The target is a DUF6933 domain-containing protein from Gammaproteobacteria: MVVLRGTHKLLKVLHTTASPSDFSDTALGDWYINRIVVDRQPLLLCVVANSLLAMITPARDVKNLPQHFPELVQNRLQRLGADQTTVDAEVAAMQAVMVGKTQDRSVVGTMVDFAKVIPYYLPIGGWEMEDLEIAEDKLAETPCRCGRAQATIWPGRDSLRLLQTRWQPVGDVH

The starting binder is a nanobody (VHH) of 113 residues: EVQLVESGGGVVQPGGSLRLSCVASRIKNDIIFVAWYRQTPGNQRDWLATIMGVFGRFYADSVKGRFTVSRDNAKNTVYLQMNSLRPEDTALYYCRDFAFDYWGQGTLVTVSS

A model of the two together, with the target as the first chain:
Amino acid sequence: MVVLRGTHKLLKVLHTTASPSDFSDTALGDWYINRIVVDRQPLLLCVVANSLLAMITPARDVKNLPQHFPELVQNRLQRLGADQTTVDAEVAAMQAVMVGKTQDRSVVGTMVDFAKVIPYYLPIGGWEMEDLEIAEDKLAETPCRCGRAQATIWPGRDSLRLLQTRWQPVGDVH
Amino acid sequence: EVQLVESGGGVVQPGGSLRLSCVASRIKNDIIFVAWYRQTPGNQRDWLATIMGVFGRFYADSVKGRFTVSRDNAKNTVYLQMNSLRPEDTALYYCRDFAFDYWGQGTLVTVSS
């Protein structure tokens, strides 16, 4: 099970709801979803709670997002270079997709910062929807601060570490 | 093409200070998102600090409290102030521009008695 977290407006569009006690049974945790506008294009910014890995997708597909979300995550983790066994396990854990309210204000704060940064990570002379992968890859290398621990999070590398720890617990840890 | 130029490296005694500069050779884009790295022979580049315009400053645990990153908007320059230098800080120091994924050529810092 995975929980998508969003605003009240997002919850009204989606007909499935998580209990307040429901949590994602995935290595990366809950995915936070927010609508953003970049160069007049409406987009969905998706940020996962445990590593702050980001995905960016067209906003027009929001009603189908729960149905397509496992495939979006699969494609993102493959492009990140995650071991395919860990990708398959993470996606298999996402068979039930629930929708809930936002709970973690530090993740929401990071999403606000990412929304301000994304226009600077896109090609200067104009960009197409395929160029959103450039911004995603740069966000994965962008250091973040999360929670009261004041620890630096590296979204790409921390995602790989979390996948290995959850799904391959005997692997090397560096 | 944008080229980054690091400067301010040199030889300093332990406990000393240096300030490194990172400047773009062209002003087509502002230097907004700059990270500092260092490298010793045979090793990968280690991240030290990042400045993201007005959005924030981030530091590796190994340098937090000793190194400070800052920006001079008028000069389009990013600085790395290094205080309380130790022999382990001896390395080639690089800046990286995230907007165009450019790296400078590096400036050498040597900390020795």

The site on the target has two parts. A helical stretch offers Gly109, Thr110, Val112, Asp113, Phe114, Lys116, Val117, Tyr120 and Tyr121. A neighbouring patch is built from strands (Cys144, Arg145, Gln150, Thr152) and loops (Thr142, Pro143, Trp154). Residues are numbered sequentially along each chain, without an antibody numbering scheme.

Each candidate makes changes to the baseline, the best design so far, in or around the binder's three recognition loops, CDR1 to CDR3. All structures and outcomes here are computed predictions, and no binding has been measured.

## Candidate 1: positions 55 and 100

What happens when two binder phenylalanines become other aromatics, with F55Y in CDR2 and F100W in CDR3?

Prediction: The candidate ranks lower. In the baseline, Phe55 lies against target Lys116 and Val117, and Phe100 against target Ile124. Both new rings add size and a polar group, which may fit poorly there, but the complex is too uncertain to show their contacts.

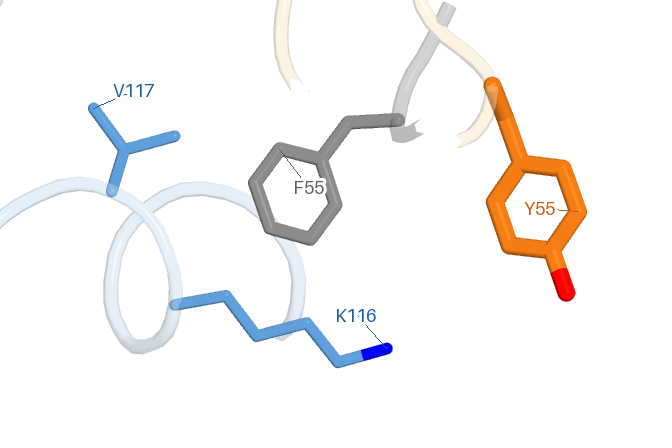
F55Y, laid onto the baseline pose near target Lys116 and Val117, with the old side chain gray, the new one orange and target residues blue. The close-ups each come from a single predicted structure, whose polar contacts are dashed; only those that persist from model to model count as bonds in the text.

## Candidate 2: positions 33 and 98

How do small hydroxyl side chains fare, with F33S in CDR1 and F98T in CDR3?

Prediction: This pair is predicted to bind worse. Binder Phe33 covers target Val117, Tyr120 and Tyr121, while Phe98 meets target Tyr121 and Thr142. Serine and threonine offer much less nonpolar surface, a plausible cost, although the changed binder cannot be placed reliably.

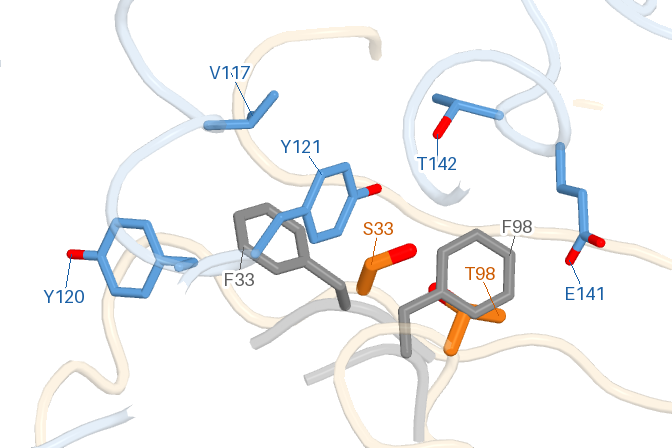
F33S and F98T with target Val117, Tyr120, Tyr121, Glu141 and Thr142.

## Candidate 3: positions 55 and 58

What follows from enlarging two CDR2 rings through F55W and F58Y?

Prediction: A large predicted loss follows. The baseline's Phe58 rests on target Pro143, Cys144 and Arg145, and its Phe55 on the target helix. An added hydroxyl or the broader tryptophan ring might crowd these spots. With no dependable model of the complex, neither can be singled out.

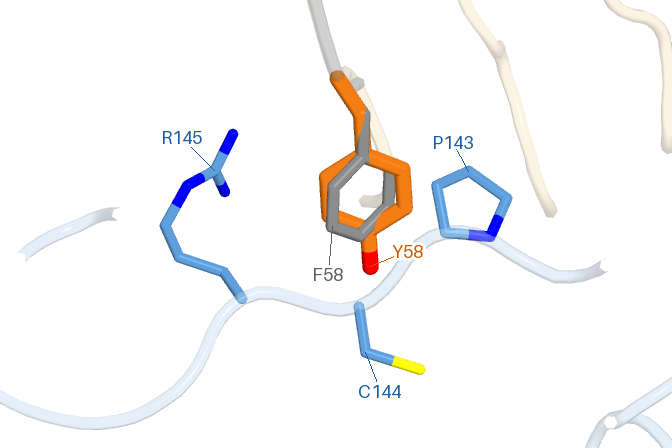
F58Y, laid onto the baseline pose beside target Pro143, Cys144 and Arg145.

## Candidate 4: positions 50 and 55

In CDR2, T50V replaces a hydroxyl with a methyl and F55R introduces a positive charge. How does the pair rank?

Prediction: It scores far below the baseline. Binder Thr50 ordinarily touches target Pro143, and Phe55 sits by target Lys116 and Val117. An arginine could be repelled by that lysine, but the new contacts are unresolved and the valine may also contribute.

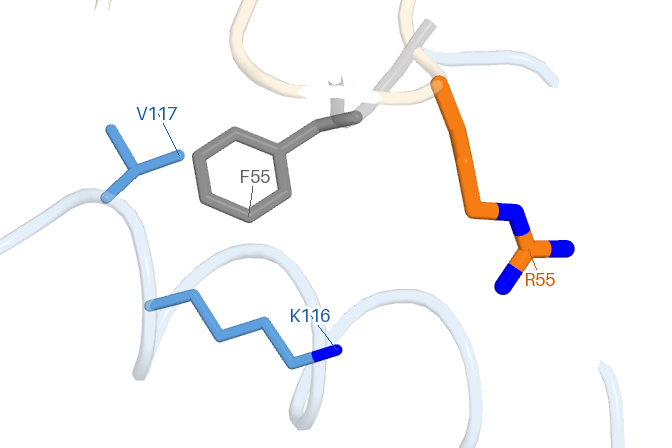
F55R, laid onto the baseline pose near target Lys116 and Val117.

## Candidate 5: positions 50 and 58

What does isoleucine do at two CDR2 positions, through T50I and F58I?

Prediction: The ranking is about the same, so the baseline stays. Binder Ile50 keeps the contact with target Pro143. Ile58 holds target Cys144 and Arg145 but lets go of that proline, and binder Met52 loses target Thr142. An aromatic ring therefore seems dispensable at position 58.

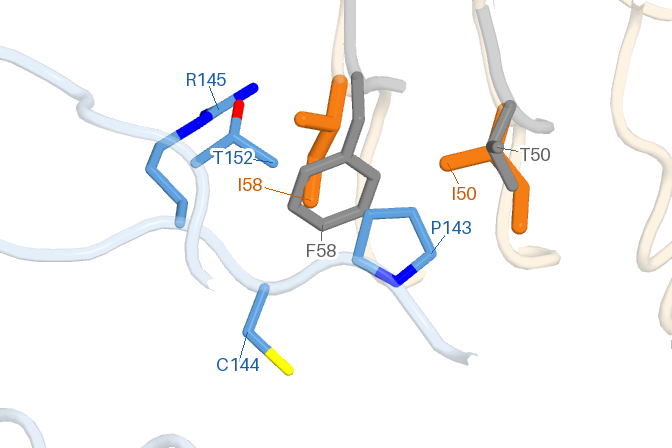
T50I and F58I with target Pro143, Cys144, Arg145 and Thr152.

## Candidate 6: positions 96 and 98

How does the binder respond to two acidic residues in CDR3, R96D and F98D?

Prediction: It becomes a far poorer predicted binder. In the baseline, Arg96 forms a salt bridge with target Glu141, and Phe98 contacts target Tyr121 and Thr142. Aspartate cannot make that bridge and might repel the glutamate, though no trustworthy arrangement emerges to confirm it.

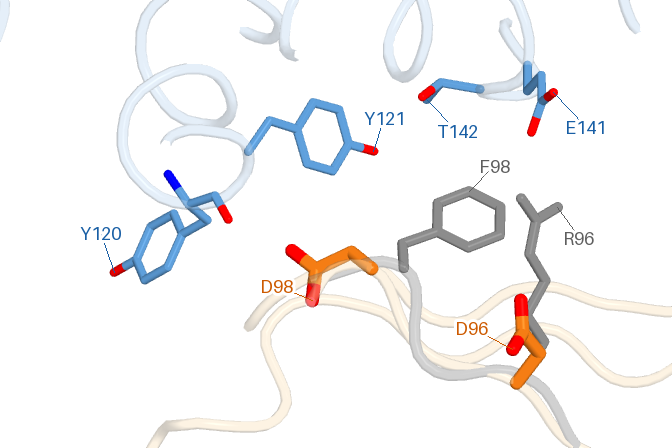
R96D and F98D, laid onto the baseline pose with target Tyr120, Tyr121, Glu141 and Thr142.

## Candidate 7: positions 33 and 98

What if F33L and F98L remove rings from CDR1 and CDR3 while keeping both positions nonpolar?

Prediction: The candidate ranks far lower. Both original rings touch target Tyr121, and the leucine version has no well-defined placement. Keeping nonpolar character is apparently not enough for this pair, but the effect of either leucine alone cannot be read from it.

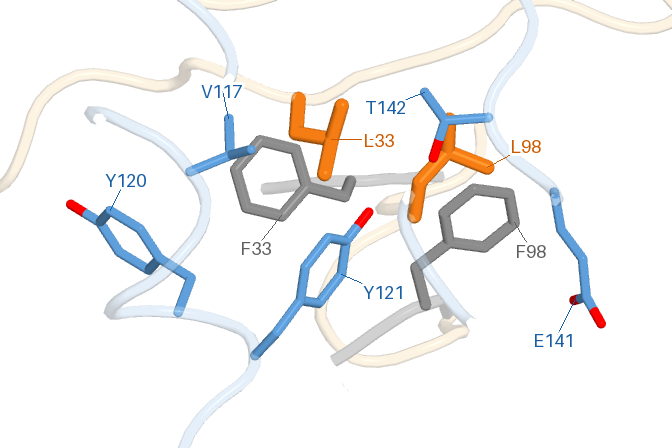
F33L and F98L with target Val117, Tyr120, Tyr121, Glu141 and Thr142.

## Candidate 8: positions 29 and 96

What is the effect of N29P in CDR1 together with R96I in CDR3?

Prediction: The result is a predicted loss. Binder Asn29 has no consistent target contact, although proline could restrict its loop. Isoleucine lacks the charge that pairs binder Arg96 with target Glu141. Either could matter, and the new interface remains uncertain.

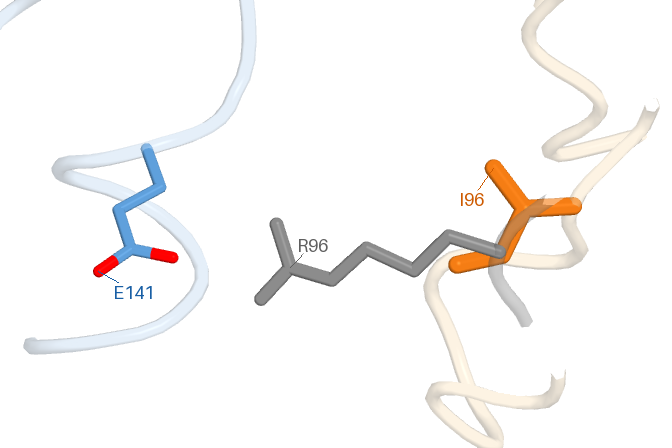
R96I with target Glu141.

## Candidate 9: positions 29 and 59

How do N29M in CDR1 and Y59N in CDR2 compare with the baseline?

Prediction: The design is predicted to bind far worse. Binder Asn29 has no regular partner, and Tyr59 only grazes target Thr152. These contacts do not explain the size of the drop, and the new ones cannot be assigned with confidence.

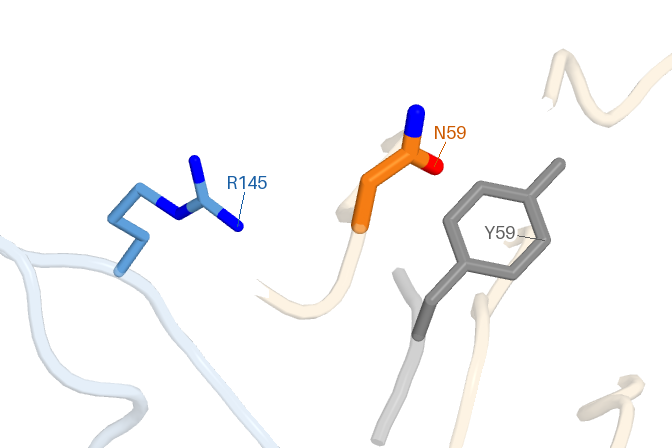
Y59N with target Arg145.

## Candidate 10: positions 58 and 96

F58W enlarges a CDR2 ring, and R96K swaps one positive residue for another in CDR3. Where does this candidate land?

Prediction: It ranks far lower. Tryptophan may be too bulky where binder Phe58 meets target Pro143, Cys144 and Arg145. Lysine is shorter than arginine and might pair less well with target Glu141. Both ideas are tentative, since the binder finds no clear position.

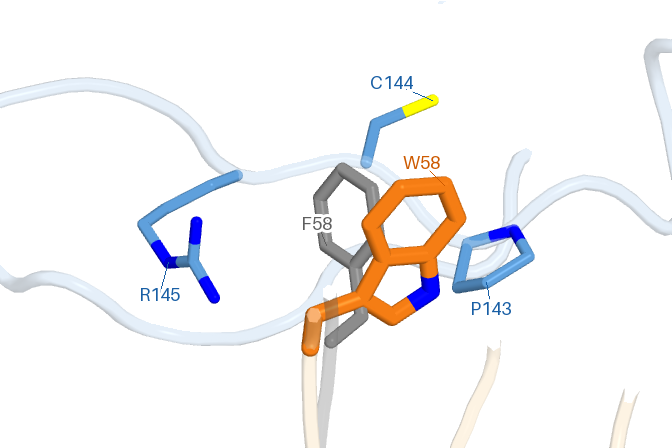
F58W, laid onto the baseline pose beside target Pro143, Cys144 and Arg145.

## Candidate 11: positions 32 and 99

What comes of I32L in CDR1 and the longer, charged side chain of A99K in CDR3?

Prediction: The candidate scores about level with the baseline and is not kept. Binder Leu32 brushes target Tyr120, where Ile32 has no lasting contact. Lys99 leans on target Ile124 in place of Ala99's backbone hydrogen bond to target Lys138, and binder Phe98 loses target Tyr121. These exchanges may roughly cancel.

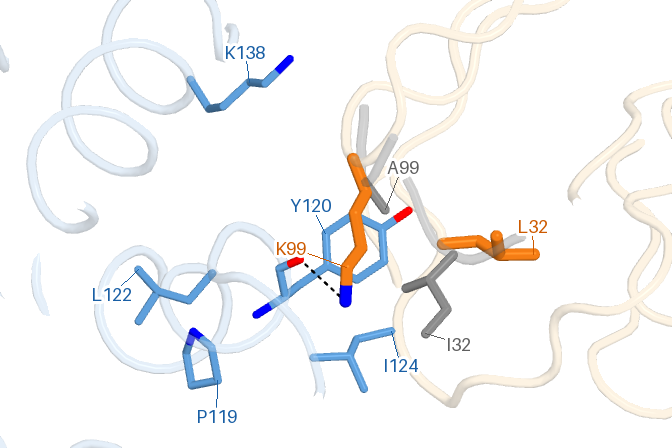
I32L and A99K with target Pro119, Tyr120, Leu122, Ile124 and Lys138.

## Candidate 12: positions 33 and 58

What happens when branched nonpolar side chains replace rings in CDR1 and CDR2, through F33L and F58V?

Prediction: This is a far better predicted binder, and it becomes the baseline. Binder Leu33 keeps target Val117 and Tyr121 but gives up Tyr120. Val58 retains target Pro143, Cys144 and Arg145 and adds Thr152.

The binder also shifts. Its Met52 now reaches target Asp113 and Phe114, and Val54 makes a backbone hydrogen bond to that aspartate. Binder Phe55 leaves target Lys116 and Val117, and binder Arg57 loses its backbone bond to target Arg145. The smaller side chains may let CDR2 settle differently against the helix. F33L also appears in the much lower-ranked candidate 7, so the credit belongs to this combination.

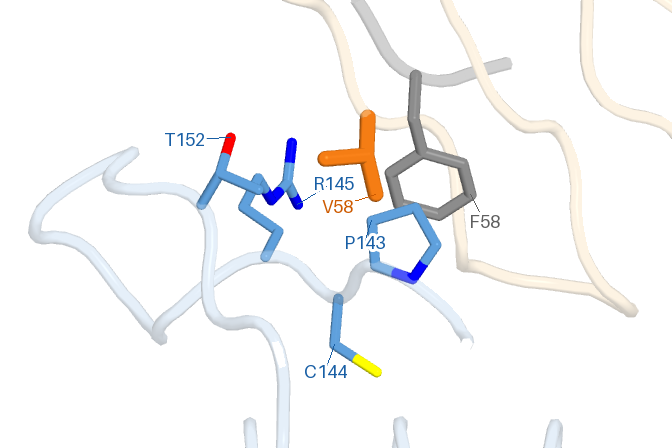
F58V with target Pro143, Cys144, Arg145 and Thr152.

## Candidate 13: positions 58 and 100

What if V58F restores the CDR2 ring while F100Q puts a polar side chain in CDR3?

Prediction: The pair scores far below the new baseline. There, binder Val58 fits against target Pro143, Cys144, Arg145 and Thr152, while Phe100 has no persistent contact. The ring at 58 may not suit the shifted binder, but the modelled complex is unreliable and F100Q cannot be excluded.

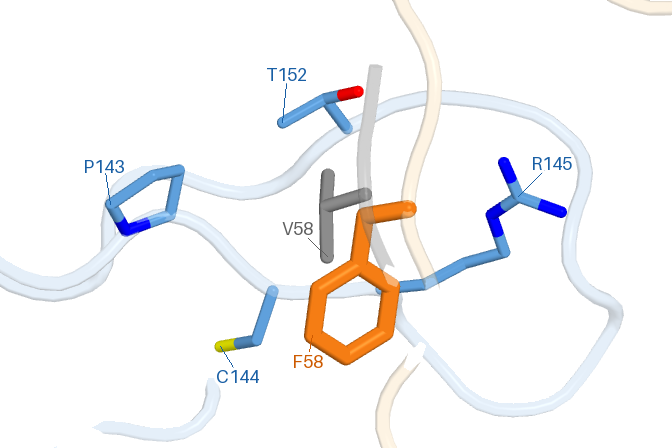
V58F with target Pro143, Cys144, Arg145 and Thr152.

## Candidate 14: positions 31 and 98

How does I31L in CDR1 fare alongside the negative charge of F98E in CDR3?

Prediction: The candidate ranks higher, and both changes are carried forward. Binder Ile31 touches target Lys116 and makes a backbone hydrogen bond to target Tyr120, whereas Leu31 keeps neither. Glu98, like the phenylalanine before it, only skims target Tyr121. Binder Phe100 gains contact with target Tyr120, which may help, but the contacts do not clearly explain the predicted gain.

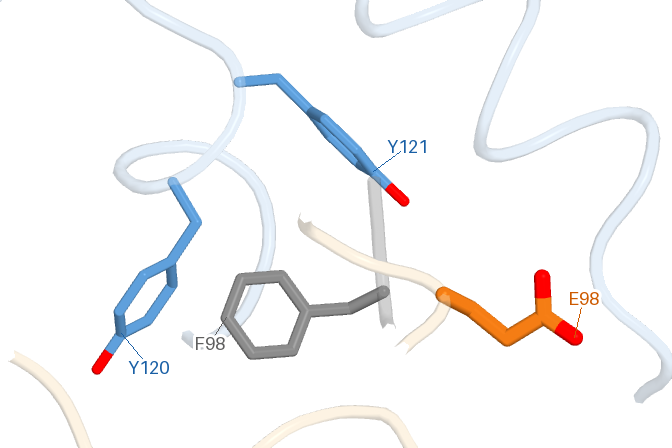
F98E with target Tyr120 and Tyr121.

## Candidate 15: positions 57 and 99

What results from shortening a CDR2 side chain with R57T and enlarging one in CDR3 with A99I?

Prediction: Predicted binding is essentially unchanged, and the baseline stands. Binder Thr57 hydrogen-bonds to target Arg145, which Arg57 hardly reaches, and Phe55 adds a backbone bond to the same residue. Ile99 covers target Val117, Tyr120 and Tyr121, where alanine only grazes the tyrosines. Extra contacts need not raise a design's rank.

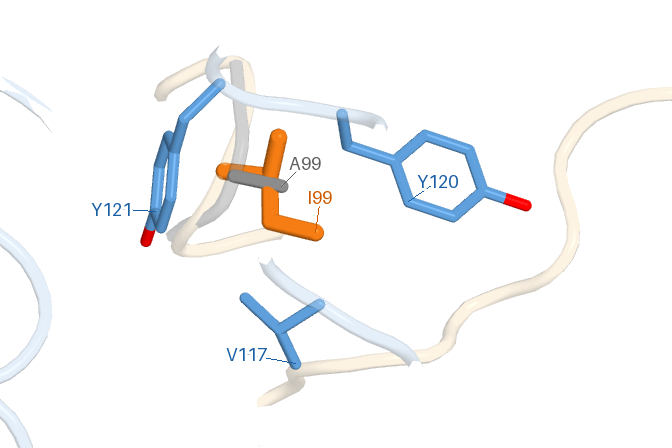
A99I with target Val117, Tyr120 and Tyr121.

## Candidate 16: positions 55 and 99

What if A99I comes with F55G, which removes a CDR2 side chain?

Prediction: The candidate ranks about even, and neither change is kept. Binder Gly55 preserves the backbone hydrogen bond to target Asp113 but lacks the ring's contacts with target Gly109, Val112 and Asp113. Ile99 presses against target Tyr120 and Tyr121, while binder Phe100 loses Tyr120. Added packing in one loop may offset its loss in the other.

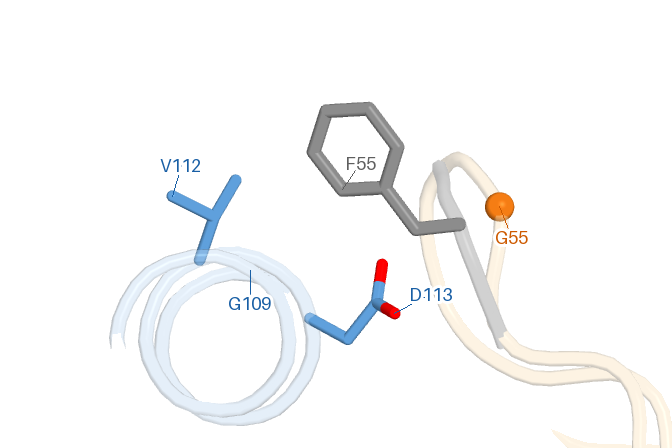
F55G with target Gly109, Val112 and Asp113.

## Candidate 17: positions 56 and 99

What if A99I comes with G56T, which adds a hydroxyl-bearing side chain to CDR2?

Prediction: The design is predicted to bind better and becomes the baseline. Binder Thr56 keeps glycine's backbone hydrogen bond to target Asp113 and adds one through its hydroxyl, a natural partner for a carboxylate. Ile99 extends alanine's light touch into packing against target Val117, Tyr120 and Tyr121, while binder Val58 loses target Thr152. The other A99I pairs rank level, which suggests that the new bond matters, but G56T is not tested alone.

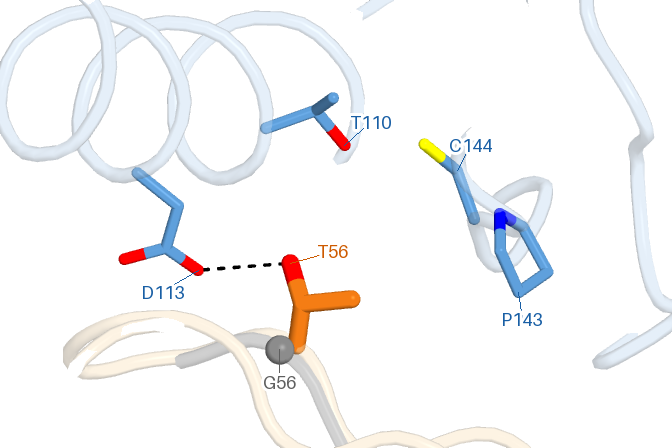
G56T with target Thr110, Asp113, Pro143 and Cys144.

## Candidate 18: positions 53 and 55

How does CDR2 respond when G53P stiffens one position and F55G loosens another?

Prediction: This is a poorer predicted binder, so the baseline stays. Binder Pro53 lies against target Asp113, Lys116 and Val117, where glycine makes little contact, but Gly55 loses both the ring's packing and the backbone bond to target Asp113. Binder Val54 and Val58 gain packing with target Asp113 and Thr152, respectively. In CDR1, however, Asp30, Ile32 and Leu33 lose their respective contacts with target Tyr120, Lys116 and Val117. Reshaping one loop may disturb its neighbour.

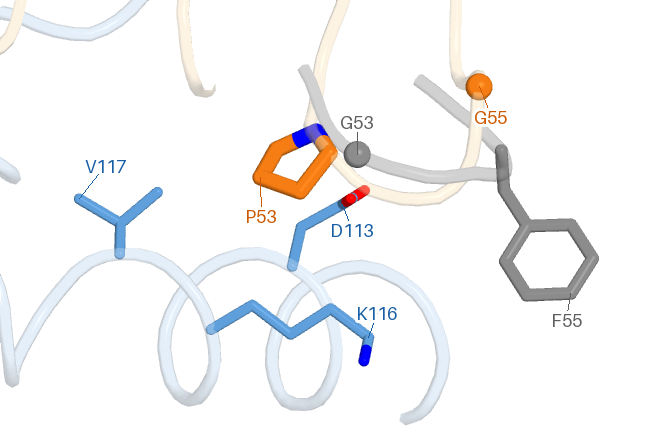
G53P and F55G, with the old binder laid onto the new pose beside target Asp113, Lys116 and Val117.

## The final design

Candidate 17 is the best overall and ranks far higher than the start, with a confidently predicted interface. It carries I31L, F33L, G56T, F58V, F98E and A99I.

Its sequence is: EVQLVESGGGVVQPGGSLRLSCVASRIKNDLILVAWYRQTPGNQRDWLATIMGVFTRVYADSVKGRFTVSRDNAKNTVYLQMNSLRPEDTALYYCRDEIFDYWGQGTLVTVSS

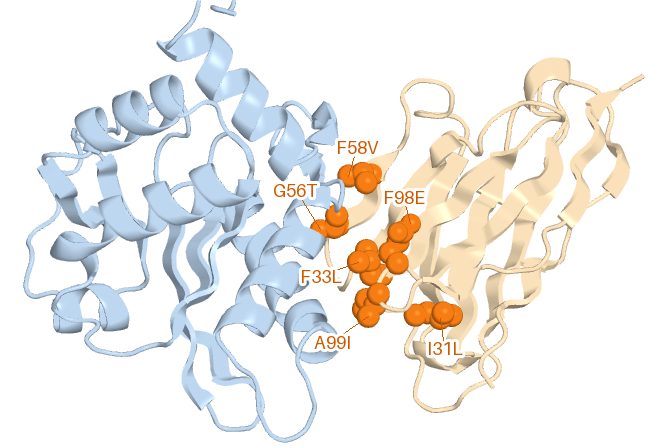
The whole final complex, with the target pale blue, the binder pale orange and the side chains that differ from the start as orange spheres.

## What this target wants from a binder

The predictions favor a CDR2 that surrounds target Asp113 with hydrogen bonds, through the backbone at binder positions 54 to 56 and a small hydroxyl side chain at 56. Nonpolar residues flank these bonds: binder Met52 reaches target Phe114, Val117 and Thr142, and binder Phe55 covers target Gly109 and Val112.

Around target Val117, Tyr120 and Tyr121, the favored design uses branched nonpolar side chains at binder positions 32, 33 and 99. Target Tyr120 also receives a ring contact from binder Phe100 and a hydrogen bond from binder Asp30. On the patch around target Pro143, the predictions favor a compact valine at 58, in combination with leucine at 33. The binder's framework Trp47 and its Thr50 share that proline, and its Tyr59 makes a backbone bond to target Thr152.

The predictions disfavor pairs of changes that enlarge the rings at 55 or 58, put arginine at 55 or proline at 53, or replace binder Arg96 or Tyr59. These cautions apply to combinations and can depend on the baseline: replacing both Phe33 and Phe98 ranks lower each time it is tried on the starting binder, yet the final design has neither ring.